# Nanobody substitutions against an ABM domain-containing protein

Target, an ABM domain-containing protein: MNTEFTPYYAVIFTSIQTETTEGYAEMSQQMEDLAKVQKGFLGIDSARNTIGITVSYWETLEAIQQWKQHTDHLIAQQKGIKNWYAYYNVKICKVEREYDFSKK

Starting nanobody, numbered sequentially along the chain: EVQVVESGGGLVQPGGSLRLSCAASGFSSSESIASFAWYRQAPGNQHERVAIIFFNGSEDYRDSVKGRFTISRDNAKNTGYLQMNSLKSEDTAVYYCATRLSSRGKLPRGYLYWGQGTQVTVSS

Folding the sequences together gives this model.
């Protein structure tokens, strides 16, 4: 047996918020909690300064498609999302190589 | 070094059961196992994934083993398991465990770590 690289997928959500952010933190946490129980979920990380970036990681494109269908349903029920973002964009990417470094 | 070790293979009759174990060790305290997967390979055939269990407990199975095999994991012991029931001669293969690591439970890594395999033989 050997070690081999097995591609996986990343969903990059990039956003700019408006001044109206009431309820955002709660919804953002609910969406993260929901992602964590989805089939194929591998991980999620986020950071926000002027621009917000959330990257979620998935085993397959099918897992991403199922996640999108679930989130589209929830977004249709949530009226606040129209007020939180001035802009957002989503990129679906295949991770084909990676490099890492860890300081001891 | 990261090590993945399978155990629990053997010879059984059709209809019998076996439980495979996959012990993972040698990774840093800041790492965790994002997934355990079981693959199998019969002589002359390609490897095929039989089952996978993710950190969140979600599972996926090859159609030919659904209802007969159950994958599970014990995160405290860094061990994955495959309970194989109602075994058929077609299940005869070397079974391999593969693990994917995640840094601090957030950032998956693309490398799979494979064990050496454990033989499962189903014969009458």
């Amino acid at each position: 047996m050997n070690t081999e690289f097995t591609p996986y997928y990343a969903v990059i959500f990039t956003s700019i918020q408006t001044e109206t952010t009431e309820g955002y933190a709660e919804m953002s946490q609910q969406m993260e909690d929901l992602a964590k129980v989805q089939k194929g979920f591998l991980g999620i990380d986020s950071a926000r300064n002027t621009i917000g970036i959330t990257v979620s990681y998935w085993e397959t494109l099918e897992a991403i498609q199922q996640w999108k269908q679930h989130t589209d349903h929830l977004i249709a029920q949530q009226k606040g999302i129209k007020n939180w973002y001035a802009y957002y964009n989503v990129k679906i990417c295949k991770v084909e190589r990676e490099y890492d470094f860890s300081k001891k | 070094e990261v090590q993945v070790v399978e155990s629990g293979g053997g010879l059984v009759q059709p209809g019998g059961s076996l439980r495979l174990s996959c012990a993972a060790s040698g990774f840093s305290s800041s790492e965790s196992i994002a997934s355990f997967a079981w693959y199998r390979q019969a002589p002359g055939n390609q490897h095929e994934r039989v089952a996978i269990i993710f950190f969140n407990g979600s599972e996926d199975y090859r159609d030919s083993v659904k209802g007969r095999f159950t994958i599970s994991r014990d995160n405290a012991k860094n061990t994955g398991y495959l309970q194989m029931n109602s075994l058929k001669s077609e299940d005869t293969a070397v079974y391999y465990c593969a693990t994917r690591l995640s840094s601090r439970g957030k950032l998956p890594r693309g490398y799979l770590y494979w064990g050496q395999g454990t033989q499962v033989t189903v014969s009458s």

All structures and binding changes described here are computed predictions, not measurements.

## Step 1: lysine in place of Arg109

With this CDR3 substitution, predicted affinity rises, and the variant becomes the template for further changes. Arg109 forms a salt bridge with target Asp100, whereas lysine only brushes target Tyr8, Glu98 and Asp100. The benefit may lie nearby, where binder Lys106 gains a salt bridge to target Asp45.

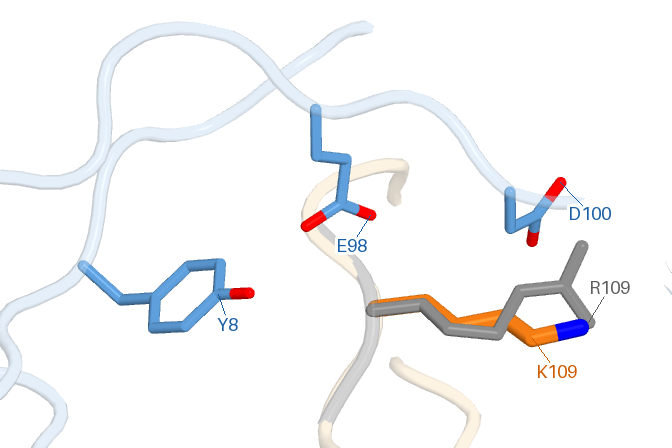
Lysine (orange) in place of Arg109 (gray), with target Tyr8, Glu98 and Asp100 in blue. Dashes in these pictures mark polar contacts in a single prediction; the description keeps to bonds found in a majority of the models.

## Step 2: lysine in place of Ile52

This CDR2 variant ranks lower, so the template stays. Ile52 grazes target Glu59. Lysine forms a salt bridge with it, but binder framework residue Arg49 loses its own, and binder Asn56 loses a hydrogen bond to target Lys36. The added charge seems to displace existing interactions.

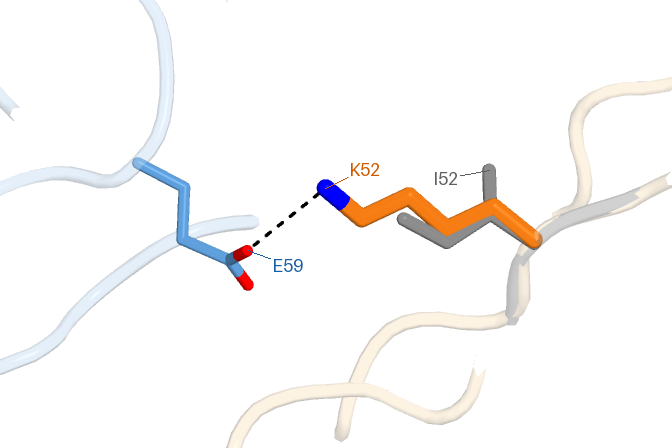
Lysine in place of Ile52 beside target Glu59, with the old binder overlaid on the new pose.

## Step 3: aspartate in place of Ser58

Predicted binding is sharply reduced, and this CDR2 substitution is dropped. Ser58 rests against target Lys39. Although aspartate might seem to complement that lysine, the variant has no reliable modelled pose, so contacts cannot explain the loss.

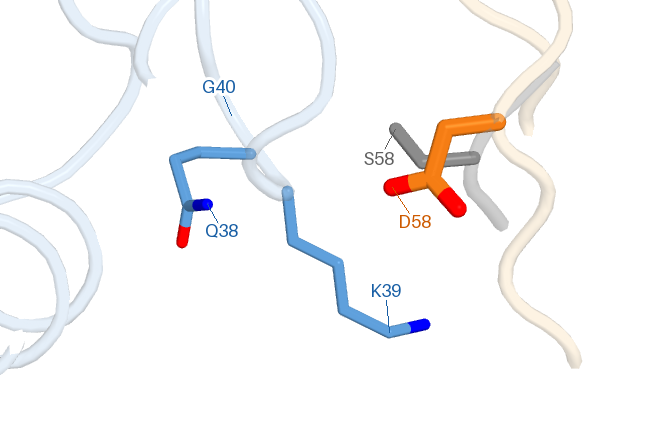
Aspartate in place of Ser58, with target Gln38, Lys39 and Gly40.

## Step 4: tryptophan in place of Phe54, glycine in place of Lys106

Predicted binding is essentially unchanged, and neither substitution is kept. In CDR2, Phe54 lies against target Gly40, Leu42 and Glu59; tryptophan meets target Lys39 and hydrogen-bonds to Glu59. In CDR3, glycine trades the salt bridge with target Asp45 for a backbone hydrogen bond. The pose shifts, and gains and losses may cancel.

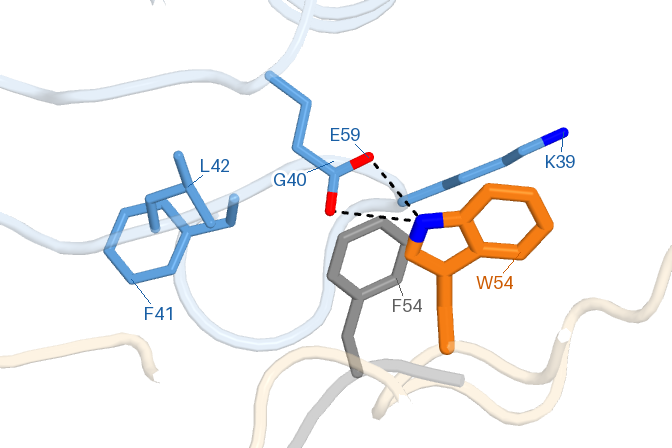
Tryptophan in place of Phe54, with target Lys39, Gly40, Leu42 and Glu59.

## Step 5: glycine in place of Lys106, arginine in place of Leu112

The predicted effect of this CDR3 pair is negative, leaving the template as it is. Glycine gives up the salt bridge to target Asp45. Arg112 preserves leucine's contacts with target Glu4 and Thr6 and, along with binder Arg100, replaces binder Arg49 in pairing with target Glu59. These new pairings apparently fail to offset the losses.

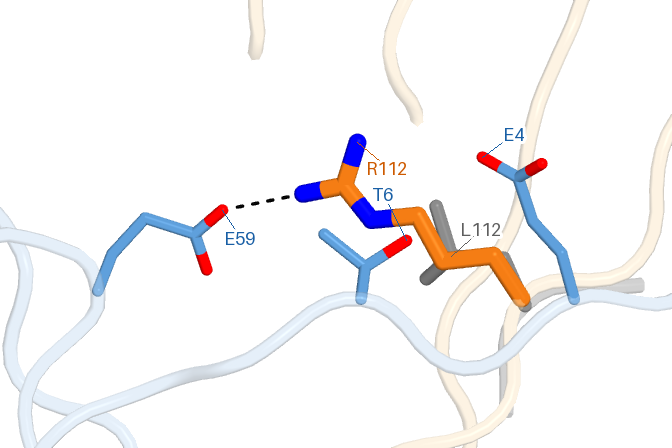
Arginine in place of Leu112, with target Glu4, Thr6 and Glu59.

## Step 6: alanine in place of Gly110, threonine in place of Tyr111

Predicted affinity falls steeply, and both CDR3 substitutions are discarded. In the template, the Gly110 backbone hydrogen-bonds to target Thr6 and Glu98, while Tyr111 covers target Glu4 and Phe5. The variant cannot be placed confidently; crowding by alanine or loss of the aromatic ring could be responsible.

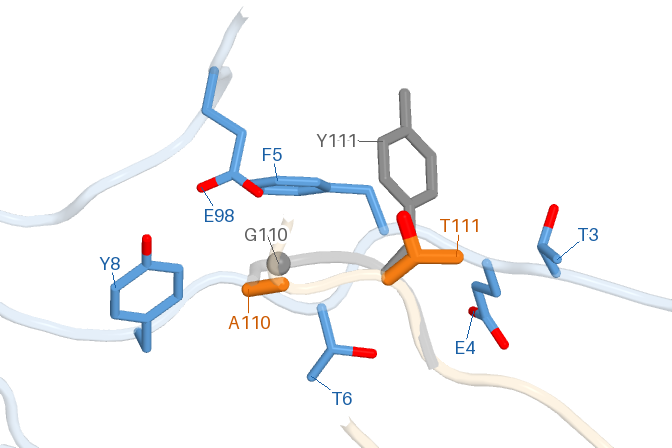
Alanine in place of Gly110 and threonine in place of Tyr111, overlaid on the earlier pose, with target Glu4, Phe5, Thr6 and Glu98.

## Step 7: glycine in place of Arg100, leucine in place of Pro108

This CDR3 variant ranks far lower and is set aside. Arg100 hydrogen-bonds to the backbone of target Thr6 and touches target Leu42, while Pro108 nestles against target Tyr8, Leu42 and Tyr57. No dependable pose emerges without them. Both substitutions could loosen the loop, but their effects cannot be separated.

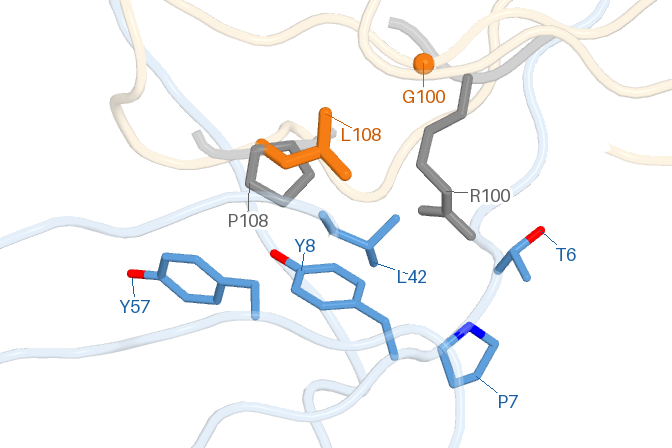
Glycine in place of Arg100 and leucine in place of Pro108, with target Thr6, Tyr8, Leu42 and Tyr57.

## Step 8: isoleucine in place of Phe54, threonine in place of Arg100

Predicted affinity is much lower, so the template stands. Phe54 in CDR2 and Arg100 in CDR3 both contact target Leu42. Shorter, branched side chains may not reach that surface, though the variant's pose is too uncertain to tell.

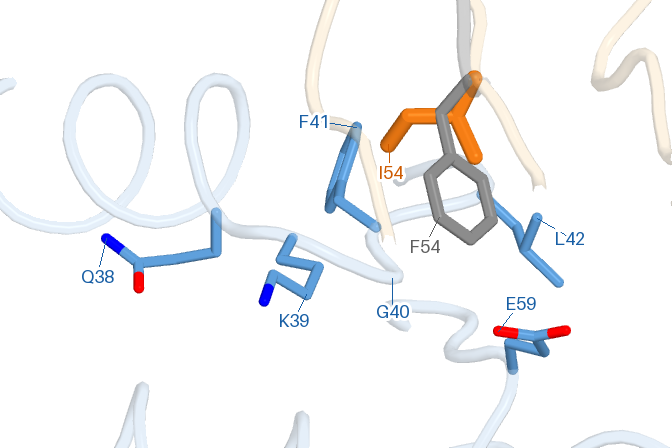
Isoleucine in place of Phe54, overlaid on the earlier pose, with target Gly40, Leu42 and Glu59.

## Step 9: leucine in place of Ser58, serine in place of Gly110

The predicted effect is strongly negative, and neither substitution carries forward. Both enlarge small interface residues: Ser58 beside target Lys39, and Gly110 bonded to target Thr6 and Glu98. Crowding is plausible, but there is no trustworthy pose to confirm it.

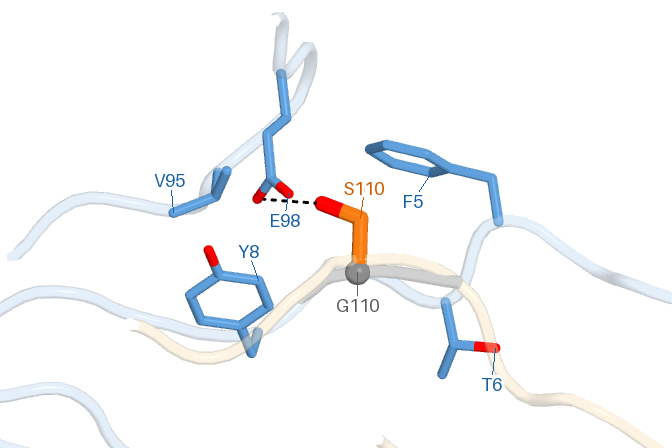
Serine in place of Gly110, with target Phe5, Thr6, Tyr8 and Glu98.

## Step 10: tryptophan in place of Phe54, leucine in place of Ser103

This variant ranks higher and becomes the template. Trp54 lies along target Lys39, Gly40 and Glu59 and hydrogen-bonds to that glutamate; its ring has an NH donor that phenylalanine lacks. Binder Arg100 takes over from Arg49 in the salt bridge to target Glu59. CDR3 position 103 makes no lasting contact before or after, so tryptophan is the likelier contributor, although it is not tested alone.

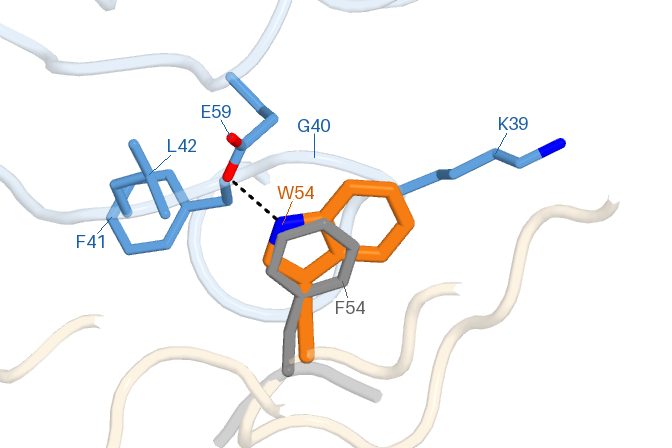
Tryptophan in place of Phe54, with target Lys39, Gly40, Phe41, Leu42 and Glu59.

## Step 11: glycine in place of Asn56, phenylalanine in place of Leu103

Predicted binding is improved, and both substitutions join the template. In CDR2, glycine gives up asparagine's hydrogen bonds to the backbone of target Lys36 and Gln38, while binder Ser58 picks up the latter. Phe103, like leucine, has no persistent contact. Binder Arg49 regains target Glu59 from Arg100, and binder Lys106 adds packing against target Asp45. The loops may settle more comfortably, but the contacts do not clearly explain the gain.

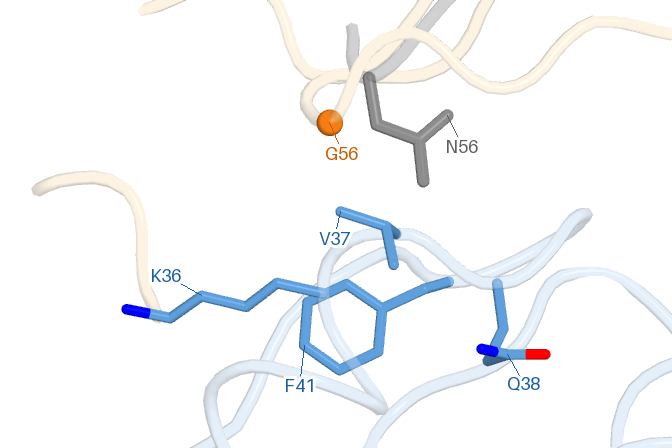
Glycine in place of Asn56, with target Lys36, Val37 and Gln38.

## Step 12: leucine in place of Tyr111, arginine in place of Leu112

Predicted affinity falls a long way, and this CDR3 pair is rejected. Leu111 retains tyrosine's contact with target Phe5 but not Glu4. Arg112 keeps leucine's contacts and adds a salt bridge to target Glu4 and a hydrogen bond to target Thr6. However, binder Lys106 loses its backbone bond to target Ile44, and binder Ser58 its bond to target Gln38, suggesting that local gains disturb the wider fit.

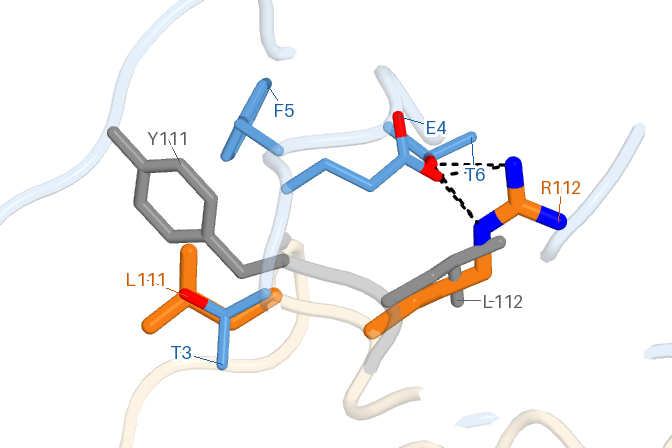
Leucine in place of Tyr111 and arginine in place of Leu112, with target Glu4, Phe5 and Thr6.

## Step 13: asparagine in place of Lys106, aspartate in place of Pro108

The variant ranks much lower and is not kept. Asn106 loses lysine's salt bridge to target Asp45 and backbone bond to target Ile44. Asp108 still touches target Leu42 but lacks proline's contacts with target Tyr8 and Tyr57. A carboxylate probably suits this largely nonpolar patch poorly, though either substitution could drive the decline.

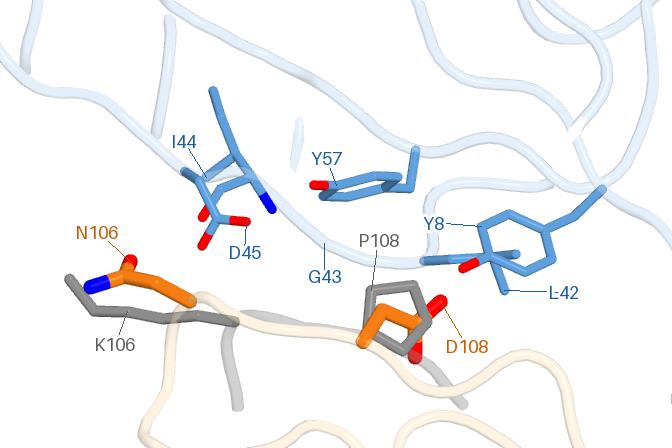
Asparagine in place of Lys106 and aspartate in place of Pro108, with target Tyr8, Leu42, Ile44, Asp45 and Tyr57.

## Step 14: tryptophan in place of Lys109, methionine in place of Gly110

Predicted binding is greatly reduced, so the template is retained. Lys109 only skims the target, but the Gly110 backbone bonds to target Thr6 and Glu98. The variant has no convincing pose, perhaps because added bulk keeps CDR3 from approaching closely.

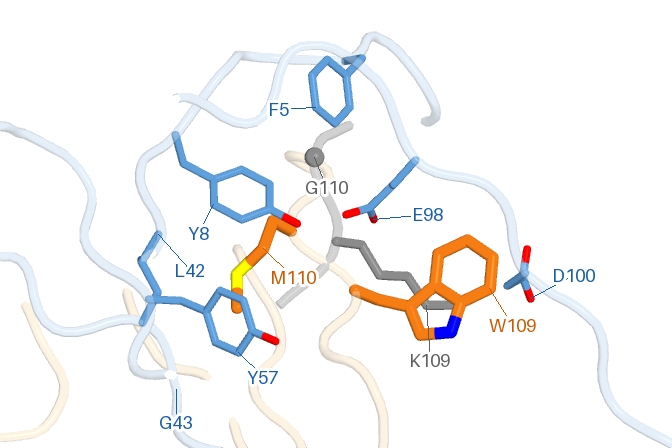
Tryptophan in place of Lys109 and methionine in place of Gly110, with target Phe5, Tyr8, Glu98 and Asp100.

## Step 15: leucine in place of Ser58, isoleucine in place of Pro108

Here predicted affinity is far lower, and both substitutions are dropped. Leucine lacks the hydroxyl of Ser58, which bonds to target Gln38, and isoleucine lacks the proline ring that fits against target Tyr8, Leu42 and Tyr57. Either loss might matter; the variant's placement remains uncertain.

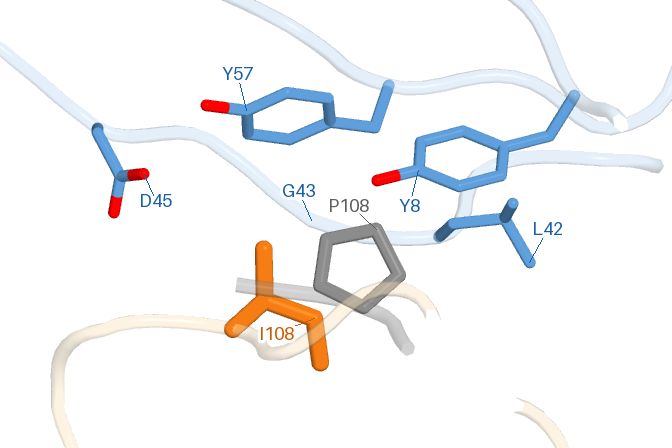
Isoleucine in place of Pro108, with target Tyr8, Leu42 and Tyr57.

## Step 16: proline in place of Gly110

This lone substitution has a large negative predicted effect and is not adopted. Glycine's hydrogen bonds to target Thr6 and Glu98 disappear, and proline holds no stable contact. Its missing backbone NH and restricted geometry probably prevent the pairing.

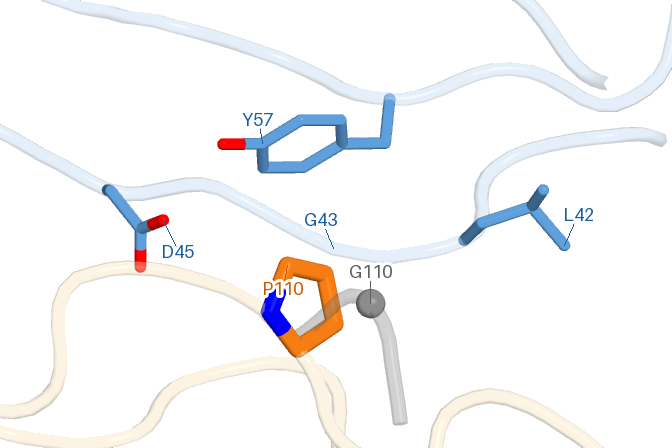
Proline in place of Gly110, with the old binder overlaid on the new pose and target Leu42, Gly43, Asp45 and Tyr57 drawn.

## The resulting design

The best design ranks far higher than the start. It carries tryptophan in place of Phe54, glycine in place of Asn56, phenylalanine in place of Ser103 and lysine in place of Arg109. Its modelled interface is moderately confident.

Final sequence: EVQVVESGGGLVQPGGSLRLSCAASGFSSSESIASFAWYRQAPGNQHERVAIIWFGGSEDYRDSVKGRFTISRDNAKNTGYLQMNSLKSEDTAVYYCATRLSFRGKLPKGYLYWGQGTQVTVSS

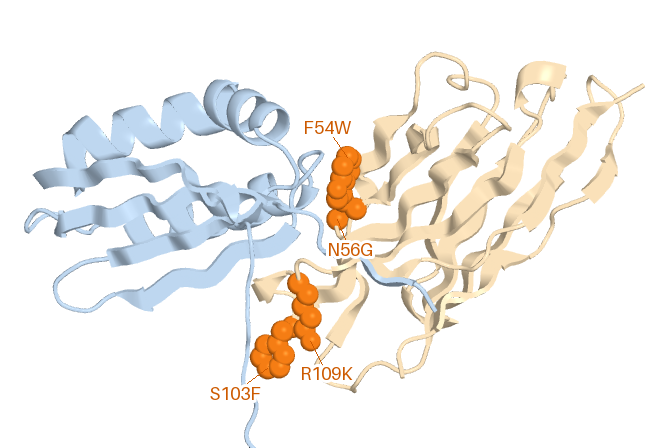
The final complex, with the target pale blue, the binder pale orange and side chains that differ from the start as orange spheres.

## What this target wants from a binder

The predictions favor a nanobody whose backbone, at Gly110, Leu112 and framework Trp114, pairs with target Thr6, Glu4 and Asn2. Alongside, they favor aromatic Tyr111 over target Phe5, compact Pro108 against target Tyr8, Leu42 and Tyr57, positive Lys106 beside target Asp45, and long Arg100 reaching target Leu42. These side-chain preferences rest on paired substitutions.

In CDR2, they favor an aromatic hydrogen-bond donor at 54 facing target Glu59, and a small, neutral serine at 58 beside target Gln38 and Lys39, with glycine accepted at 56. In CDR3, lysine is preferred to arginine at 109.

They disfavor replacing binder Gly110 or Pro108, acidic or bulky residues at 58, and extra positive charge at 52 or 112, where variants rank lower despite forming new salt bridges.